# Exploring a nanobody's interface with a ubiquitin-conjugating enzyme

The target was a ubiquitin-conjugating enzyme E2 from Chloropicon, possibly a single domain of it: MANIPRSFRLLEELERAEKGQVDGTISYGLDQEDDVNLVHWVASIMDRNGDLHSLKLECSPEYPNKPPKVYFTPRIDNKHVLPDGQVNTNFWMIKDWNSSYSIEKLLKAIRDNIILGRRM

The starting binder was a nanobody: QVQLQESGGGLEQPGGSLRLSCATSGVIYRIYIIGWYRQAPGKQRELVATFLPDGEIYYADFVEGRFTISRDNAKNTVYLQMNGLRPEDTAVYYCHAFLRSGANRLLEQYWGQGTQVTVSS

This is the structural model for those sequences.
Amino acid sequence: MANIPRSFRLLEELERAEKGQVDGTISYGLDQEDDVNLVHWVASIMDRNGDLHSLKLECSPEYPNKPPKVYFTPRIDNKHVLPDGQVNTNFWMIKDWNSSYSIEKLLKAIRDNIILGRRM
Amino acid sequence: QVQLQESGGGLEQPGGSLRLSCATSGVIYRIYIIGWYRQAPGKQRELVATFLPDGEIYYADFVEGRFTISRDNAKNTVYLQMNGLRPEDTAVYYCHAFLRSGANRLLEQYWGQGTQVTVSS
Repeated sequence: MANIPRSFRLLEELERAEKGQVDGTISYGLDQEDDVNLVHWVASIMDRNGDLHSLKLECSPEYPNKPPKVYFTPRIDNKHVLPDGQVNTNFWMIKDWNSSYSIEKLLKAIRDNIILGRRM
Repeated sequence: QVQLQESGGGLEQPGGSLRLSCATSGVIYRIYIIGWYRQAPGKQRELVATFLPDGEIYYADFVEGRFTISRDNAKNTVYLQMNGLRPEDTAVYYCHAFLRSGANRLLEQYWGQGTQVTVSS
């Protein structure tokens, strides 16, 4: 397995975010610039009112083969959000994660299905 | 402002050796990735070897233990020691880095100009 892997993928995702090459309602980046393993991320998602919802993500050593863990900080009330703010692993994009997915794609799904309520 | 400059390419016989150097210049805030790609005529650029953010080293499968990447932080230089050269190693070798410059801290990719390696058939 020529694992160009995780570091290249996450740095390319970070570069996209920093250059504004992501959806305008979404931002994400490293929690700390000295995180050599690119583990701890922060994100914001804008809702319909223009208010920002803050999230933290954790990318395990198996990213992108496994999804990030995602937390609302602070939590929001939603059937897909656990008491500690974690987006439940039964959320469809996390449950059926594909290694071609990205942090941006996951945040867009969370925006559309949890924050904006487009489940209907 | 950040620049990468390769040297050490040339013509070799099969089985021979070359050592490539990549000097970095400019003010650097943090290097995440630095290493080597190559591109043969008519082919896509491919990763050869690189340091990853915590100092782990990656080698492409085709290297087969023949190449060794190393670095000298005092000289801001990364090396590729190439042994057991084969005609299929003929390519332009590029230094590549993912880094933040010290001036603006923007994360960017940097490429050197390339150095030609030719292994006679």

Residues are numbered sequentially along each chain, not by an antibody scheme. The site centred on a target helix carrying hydrophobic Phe8, Leu11 and Leu14 beside acidic Glu12, Glu15 and Glu18, with nearby loops supplying Asn3, Glu33 and Val36. All three of the nanobody's binding loops (CDR1, CDR2 and CDR3) met this surface. The structures and binding changes described here were all computed, and none was measured in a laboratory.

## Step 1: Gly102Ala

Gly102 in CDR3 had no consistent contact with the target. With alanine there, predicted affinity increased, and the replacement was kept. Ala102 made no lasting contact either, but binder Arg30, Tyr37 and Leu107 gained contacts with target Asp34, Phe8 and Glu18, respectively. Alanine may have helped indirectly by limiting the loop's flexibility.

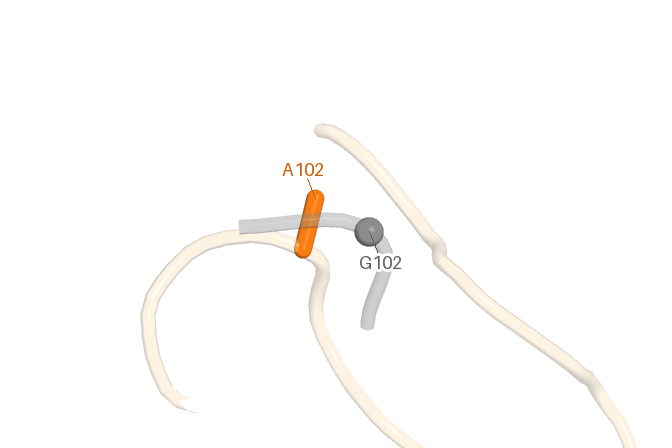
Gly102Ala, with the old residue gray and the new orange; target residues, otherwise blue, are too distant to appear. Here and below, any dashes link polar atoms that lie close in one sampled model; the text follows the consensus of the predictions, so the two can differ.

## Step 2: Leu106Ile

Leu106 in CDR3 only grazed target Glu18. The isoleucine variant ranked better and became the best design so far. Ile106 brushed target Glu18 and Lys19, while new contacts elsewhere included binder Arg100 against target Glu33 and binder Glu108 against Lys19. Branching nearer the backbone may have positioned these neighbours better.

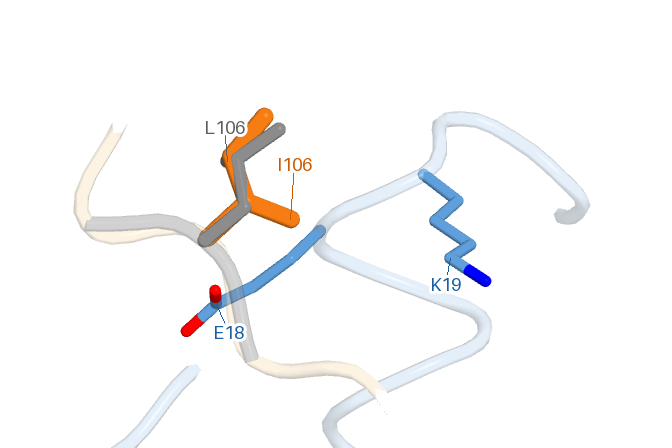
Leu106Ile beside target Glu18 and Lys19.

## Step 3: Ile33Leu

Ile33 in CDR1 rested against target Ser7, Phe8 and Leu11. Computed binding went down with leucine, so isoleucine stayed. Leu33 lost Ser7, and binder Leu47 and Thr50 lost Phe8, suggesting that an equally large side chain of different shape disturbed the surrounding fit.

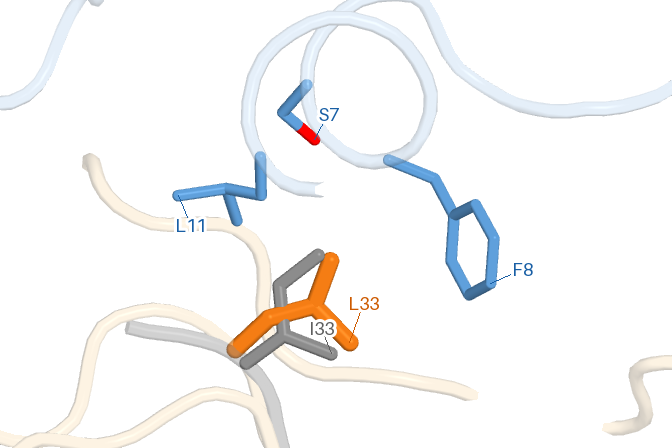
Ile33Leu with target Ser7, Phe8 and Leu11.

## Step 4: Leu107Tyr

Leu107 in CDR3 lay against target Leu11, Leu14 and Glu15, its backbone hydrogen-bonded to Glu18. Tyrosine ranked far worse and was discarded. No reliable binding arrangement emerged, perhaps because the rigid ring was too bulky for this patch of helix.

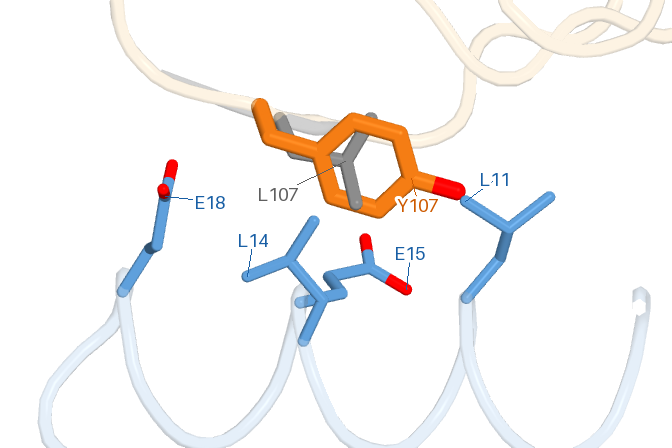
Leu107Tyr with target Leu11, Leu14, Glu15 and Glu18.

## Step 5: Asp54Asn

Asp54 in CDR2 touched target Val36. Its uncharged counterpart, asparagine, was expected to reduce affinity sharply and was dropped. The nanobody could not be placed with confidence, an effect that the lone original contact did not explain.

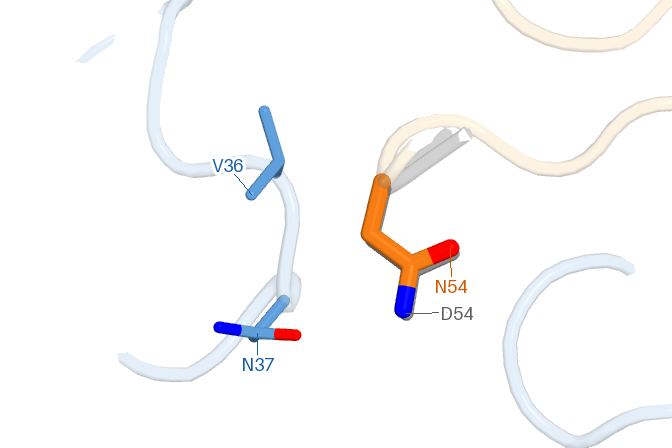
Asp54Asn, overlaid on the earlier pose, near target Val36 and Asn37.

## Step 6: Tyr29Leu, Ile106Val and Glu108Asp

Tyr29 in CDR1 hydrogen-bonded to target Glu33. In CDR3, Ile106 skimmed target Glu18 and Lys19, and Glu108 leaned on Lys19. The combination came out far behind in the prediction and was set aside. Its placement was uncertain. Removing a hydroxyl and shortening two side chains could have weakened several contacts, but no single replacement could be blamed.

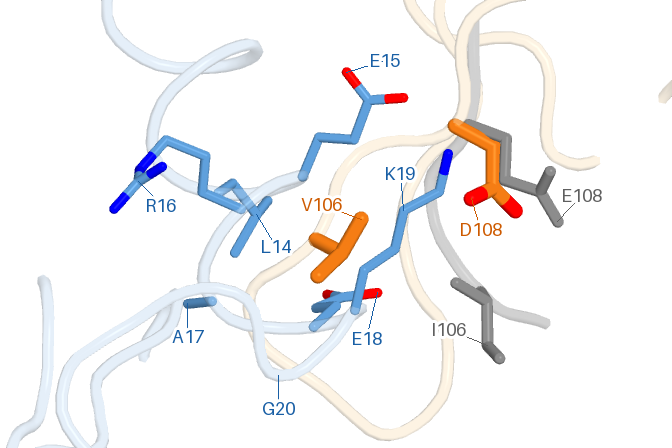
Glu108Asp and Ile106Val, overlaid on the earlier pose, beside target Leu14 through Gly20.

## Step 7: Ile33Tyr

Tyrosine replaced binder Ile33, which contacted target Ser7, Phe8 and Leu11. Predicted affinity decreased steeply, and isoleucine was retained. There was no dependable model of the complex; a large ring probably lacked room so close to the helix.

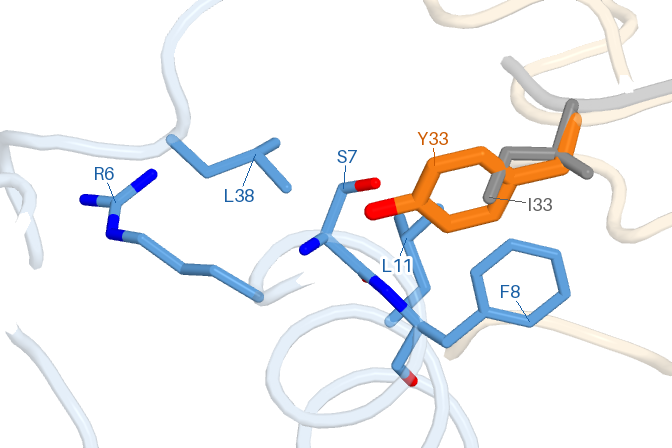
Ile33Tyr, overlaid on the earlier pose, near target Ser7, Phe8 and Leu11.

## Step 8: Arg30Val, Arg100Asn and Arg105Tyr

Arg30 in CDR1 touched target Asp34. In CDR3, Arg100 formed salt bridges with target Glu18 and Glu33, while Arg105 by now only grazed Glu18. Computed binding fell a long way, so all three arginines stayed. Val30 still reached Asp34, but Asn100 and Tyr105 merely brushed Glu33. Losing positive charge opposite an acidic surface was a plausible cause, although the replacements were not tested separately.

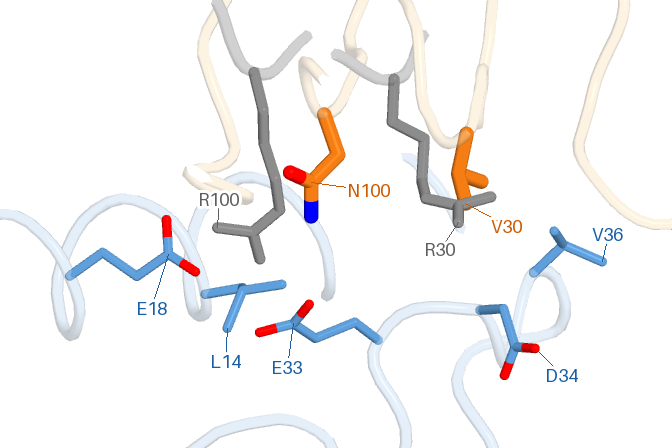
Arg100Asn and Arg30Val with target Glu18, Glu33 and Asp34.

## Step 9: Ile33Pro, Asp54Asn and Ala102Gly

Binder Ile33 met target Ser7, Phe8 and Leu11, binder Asp54 met target Val36, and Ala102 had no regular partner. The variant ranked about level with the best design so far and was not adopted. Pro33 kept Phe8 and Leu11, Asn54 added a hydrogen bond to target Asn37, and binder Leu52 and Phe98 reached Phe8. Asp54Asn, so costly alone, was tolerated here, so its effect apparently depended on the other residues present.

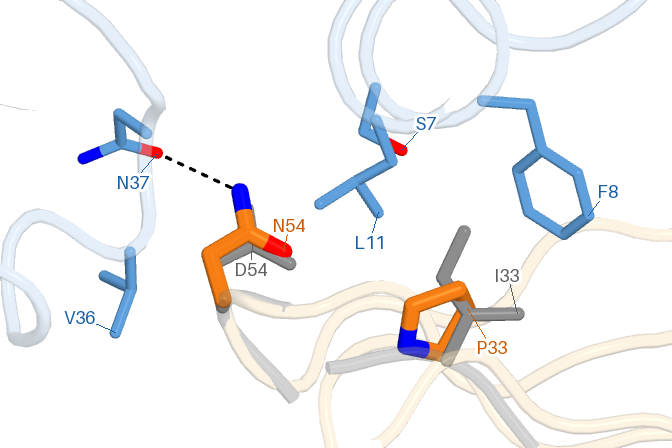
Ile33Pro and Asp54Asn with target Phe8, Leu11, Val36 and Asn37.

## Step 10: Leu107Ser

Serine replaced binder Leu107, which covered target Leu11, Leu14 and Glu15. The result ranked far worse and was rejected. No trustworthy pose was found. A small polar side chain probably left the hydrophobic patch uncovered; together with tyrosine, this suggested a need for a medium-sized nonpolar residue.

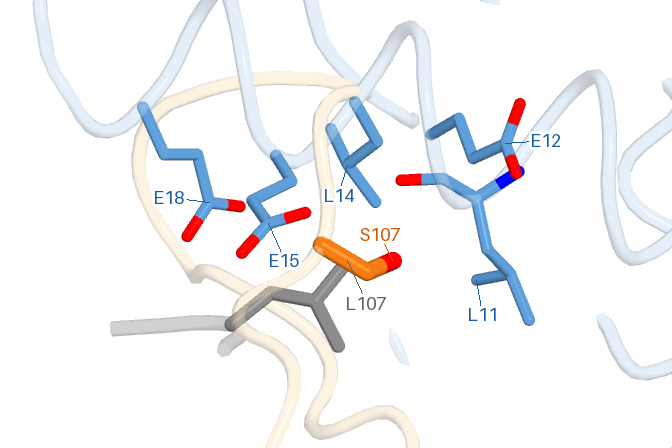
Leu107Ser, overlaid on the earlier pose, with target Leu11, Leu14, Glu15 and Glu18.

## Step 11: Tyr58Arg, Arg100Ser and Leu107Met

Tyr58 in CDR2 touched target Pro5 and hydrogen-bonded to the backbone of target Asn3. Binder Arg100 held its two salt bridges, and Leu107 lay on the helix. Predicted affinity dropped greatly, and none of the replacements was kept. Met107 preserved leucine's contacts, whereas Arg58 scarcely reached Pro5 and Ser100 had no stable partner. Those two were likelier culprits, though neither was isolated.

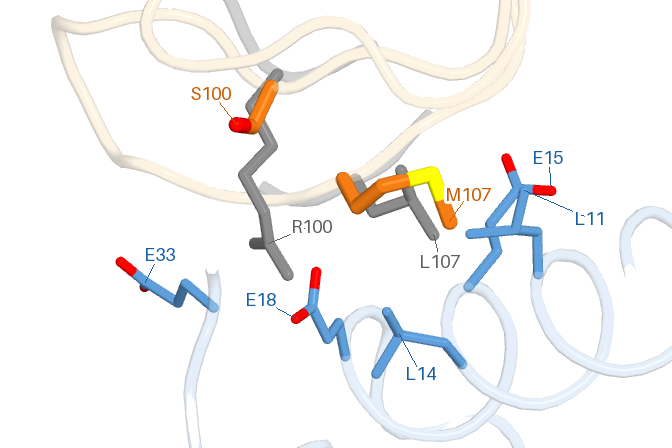
Leu107Met and Arg100Ser with target Leu11, Leu14, Glu15, Glu18 and Glu33.

## Step 12: Tyr29Ile, Ile33Gly and Arg105Gly

Binder Tyr29 hydrogen-bonded to target Glu33, Ile33 sat on target Ser7, Phe8 and Leu11, and Arg105 lightly touched target Glu18. This combination came out ahead in the prediction and became the best design so far.

The three new residues made little or no contact. Binder Leu52 and Phe98 gained packing against target Phe8, although binder Tyr37 lost it and Phe98 left target Glu15. Removing the side chain at position 33 may have let neighbours close around Phe8, but the gain belonged to the three replacements together.

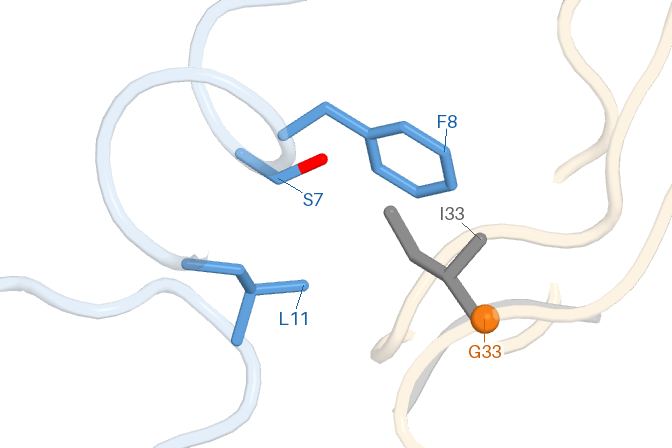
Ile33Gly with target Ser7, Phe8 and Leu11.

## Step 13: Leu52Pro

Leu52 in CDR2 now nestled against target Pro5 and Phe8. Proline sent computed binding sharply down and was discarded. Pro52 only skimmed target Ser7 and Phe8, while binder Leu47 lost Phe8 and Asp54 lost target Val36. Proline's short, constrained ring probably removed packing and distorted the loop.

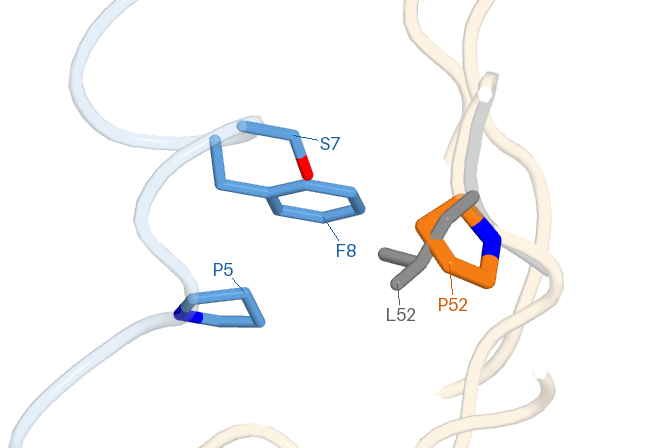
Leu52Pro with target Pro5, Ser7 and Phe8.

## Step 14: Ile29Thr

Ile29 in CDR1 had no persistent target contact. Predicted affinity was essentially unchanged with threonine, and isoleucine stayed. Thr29 also lacked a partner, which probably explained the tolerance, although binder Tyr32 gained a hydrogen bond to the backbone of target Glu33.

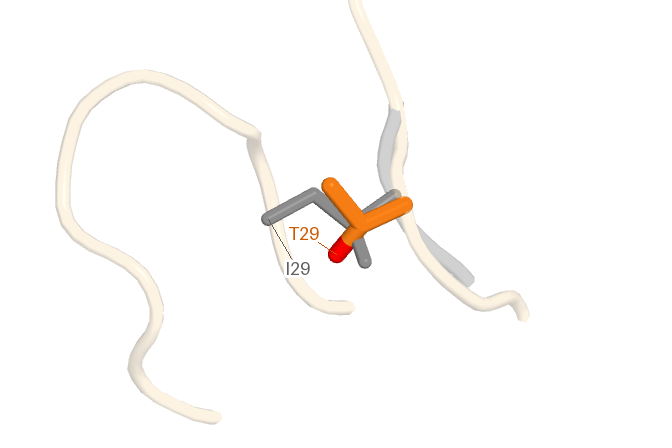
Ile29Thr, with no target residue near enough to draw.

## Step 15: Phe98Met

Phe98 in CDR3 spanned target Phe8, Leu11 and Glu12. Methionine was expected to reduce affinity greatly and was not retained. Met98 lost Glu12, binder Glu108 lost its salt bridge to target Lys19, and binder Gln109 lost its backbone hydrogen bond to target Glu15. The broad aromatic ring may have braced CDR3 along the helix.

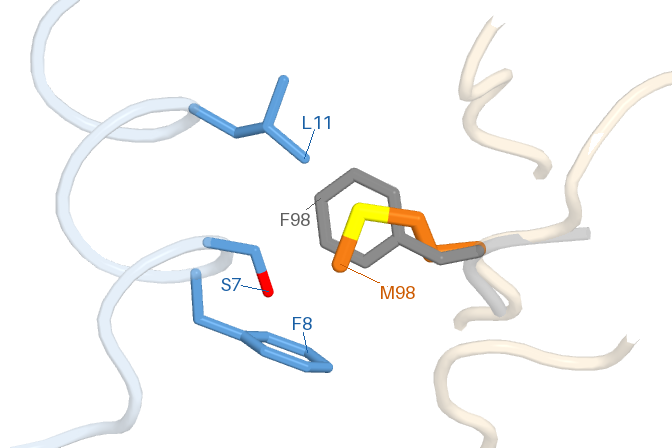
Phe98Met with target Ser7, Phe8 and Leu11, the old binder overlaid on the new pose.

## Step 16: Gln109Lys

Gln109 in CDR3 hydrogen-bonded to target Glu15 through both backbone and side chain. Lysine ranked worse, so glutamine remained. Lys109 kept the backbone bond and lay against Glu15 without forming a salt bridge. A well-placed hydrogen bond apparently mattered more than an opposite charge.

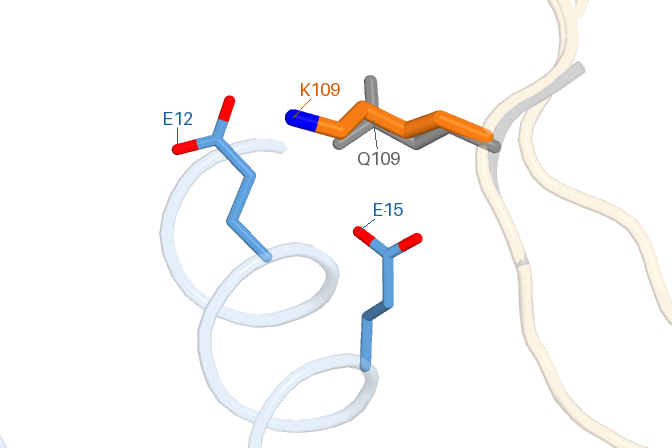
Gln109Lys with target Glu12 and Glu15.

## The final design and what the target wants

The best design overall came from step 12 and carried Tyr29Ile, Ile33Gly, Gly102Ala, Arg105Gly and Leu106Ile. It ranked far better than the start, with a confidently predicted interface.

Its sequence was: QVQLQESGGGLEQPGGSLRLSCATSGVIIRIYGIGWYRQAPGKQRELVATFLPDGEIYYADFVEGRFTISRDNAKNTVYLQMNGLRPEDTAVYYCHAFLRSAANGILEQYWGQGTQVTVSS

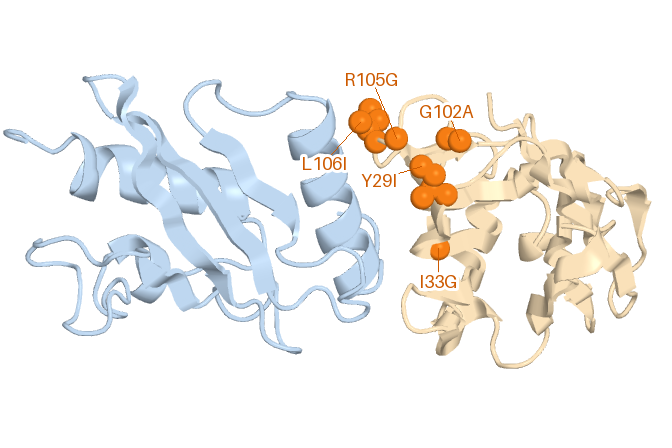
The final complex, with the target pale blue, the binder pale orange and side chains differing from the start as orange spheres.

The predictions favored hydrophobic cover for the target helix: binder Leu52 on target Pro5 and Phe8, aromatic Phe98 across target Phe8 and Leu11, and medium-sized, nonpolar Leu107 on target Leu11 and Leu14. Around this core, they favored matched polar partners, with binder Arg100 bridging target Glu18 and Glu33, binder Glu108 pairing with target Lys19, and binder Gln109 hydrogen-bonding to target Glu15. Of those three, only Gln109 was tested alone.

They disfavored leucine or tyrosine at binder position 33, proline at 52, asparagine alone at 54, methionine at 98, tyrosine or serine at 107, lysine at 109, and the combinations that removed Arg100. Every retained replacement made little direct contact itself, so the predictions favored preserving the main contact residues while adjusting the loop positions around them.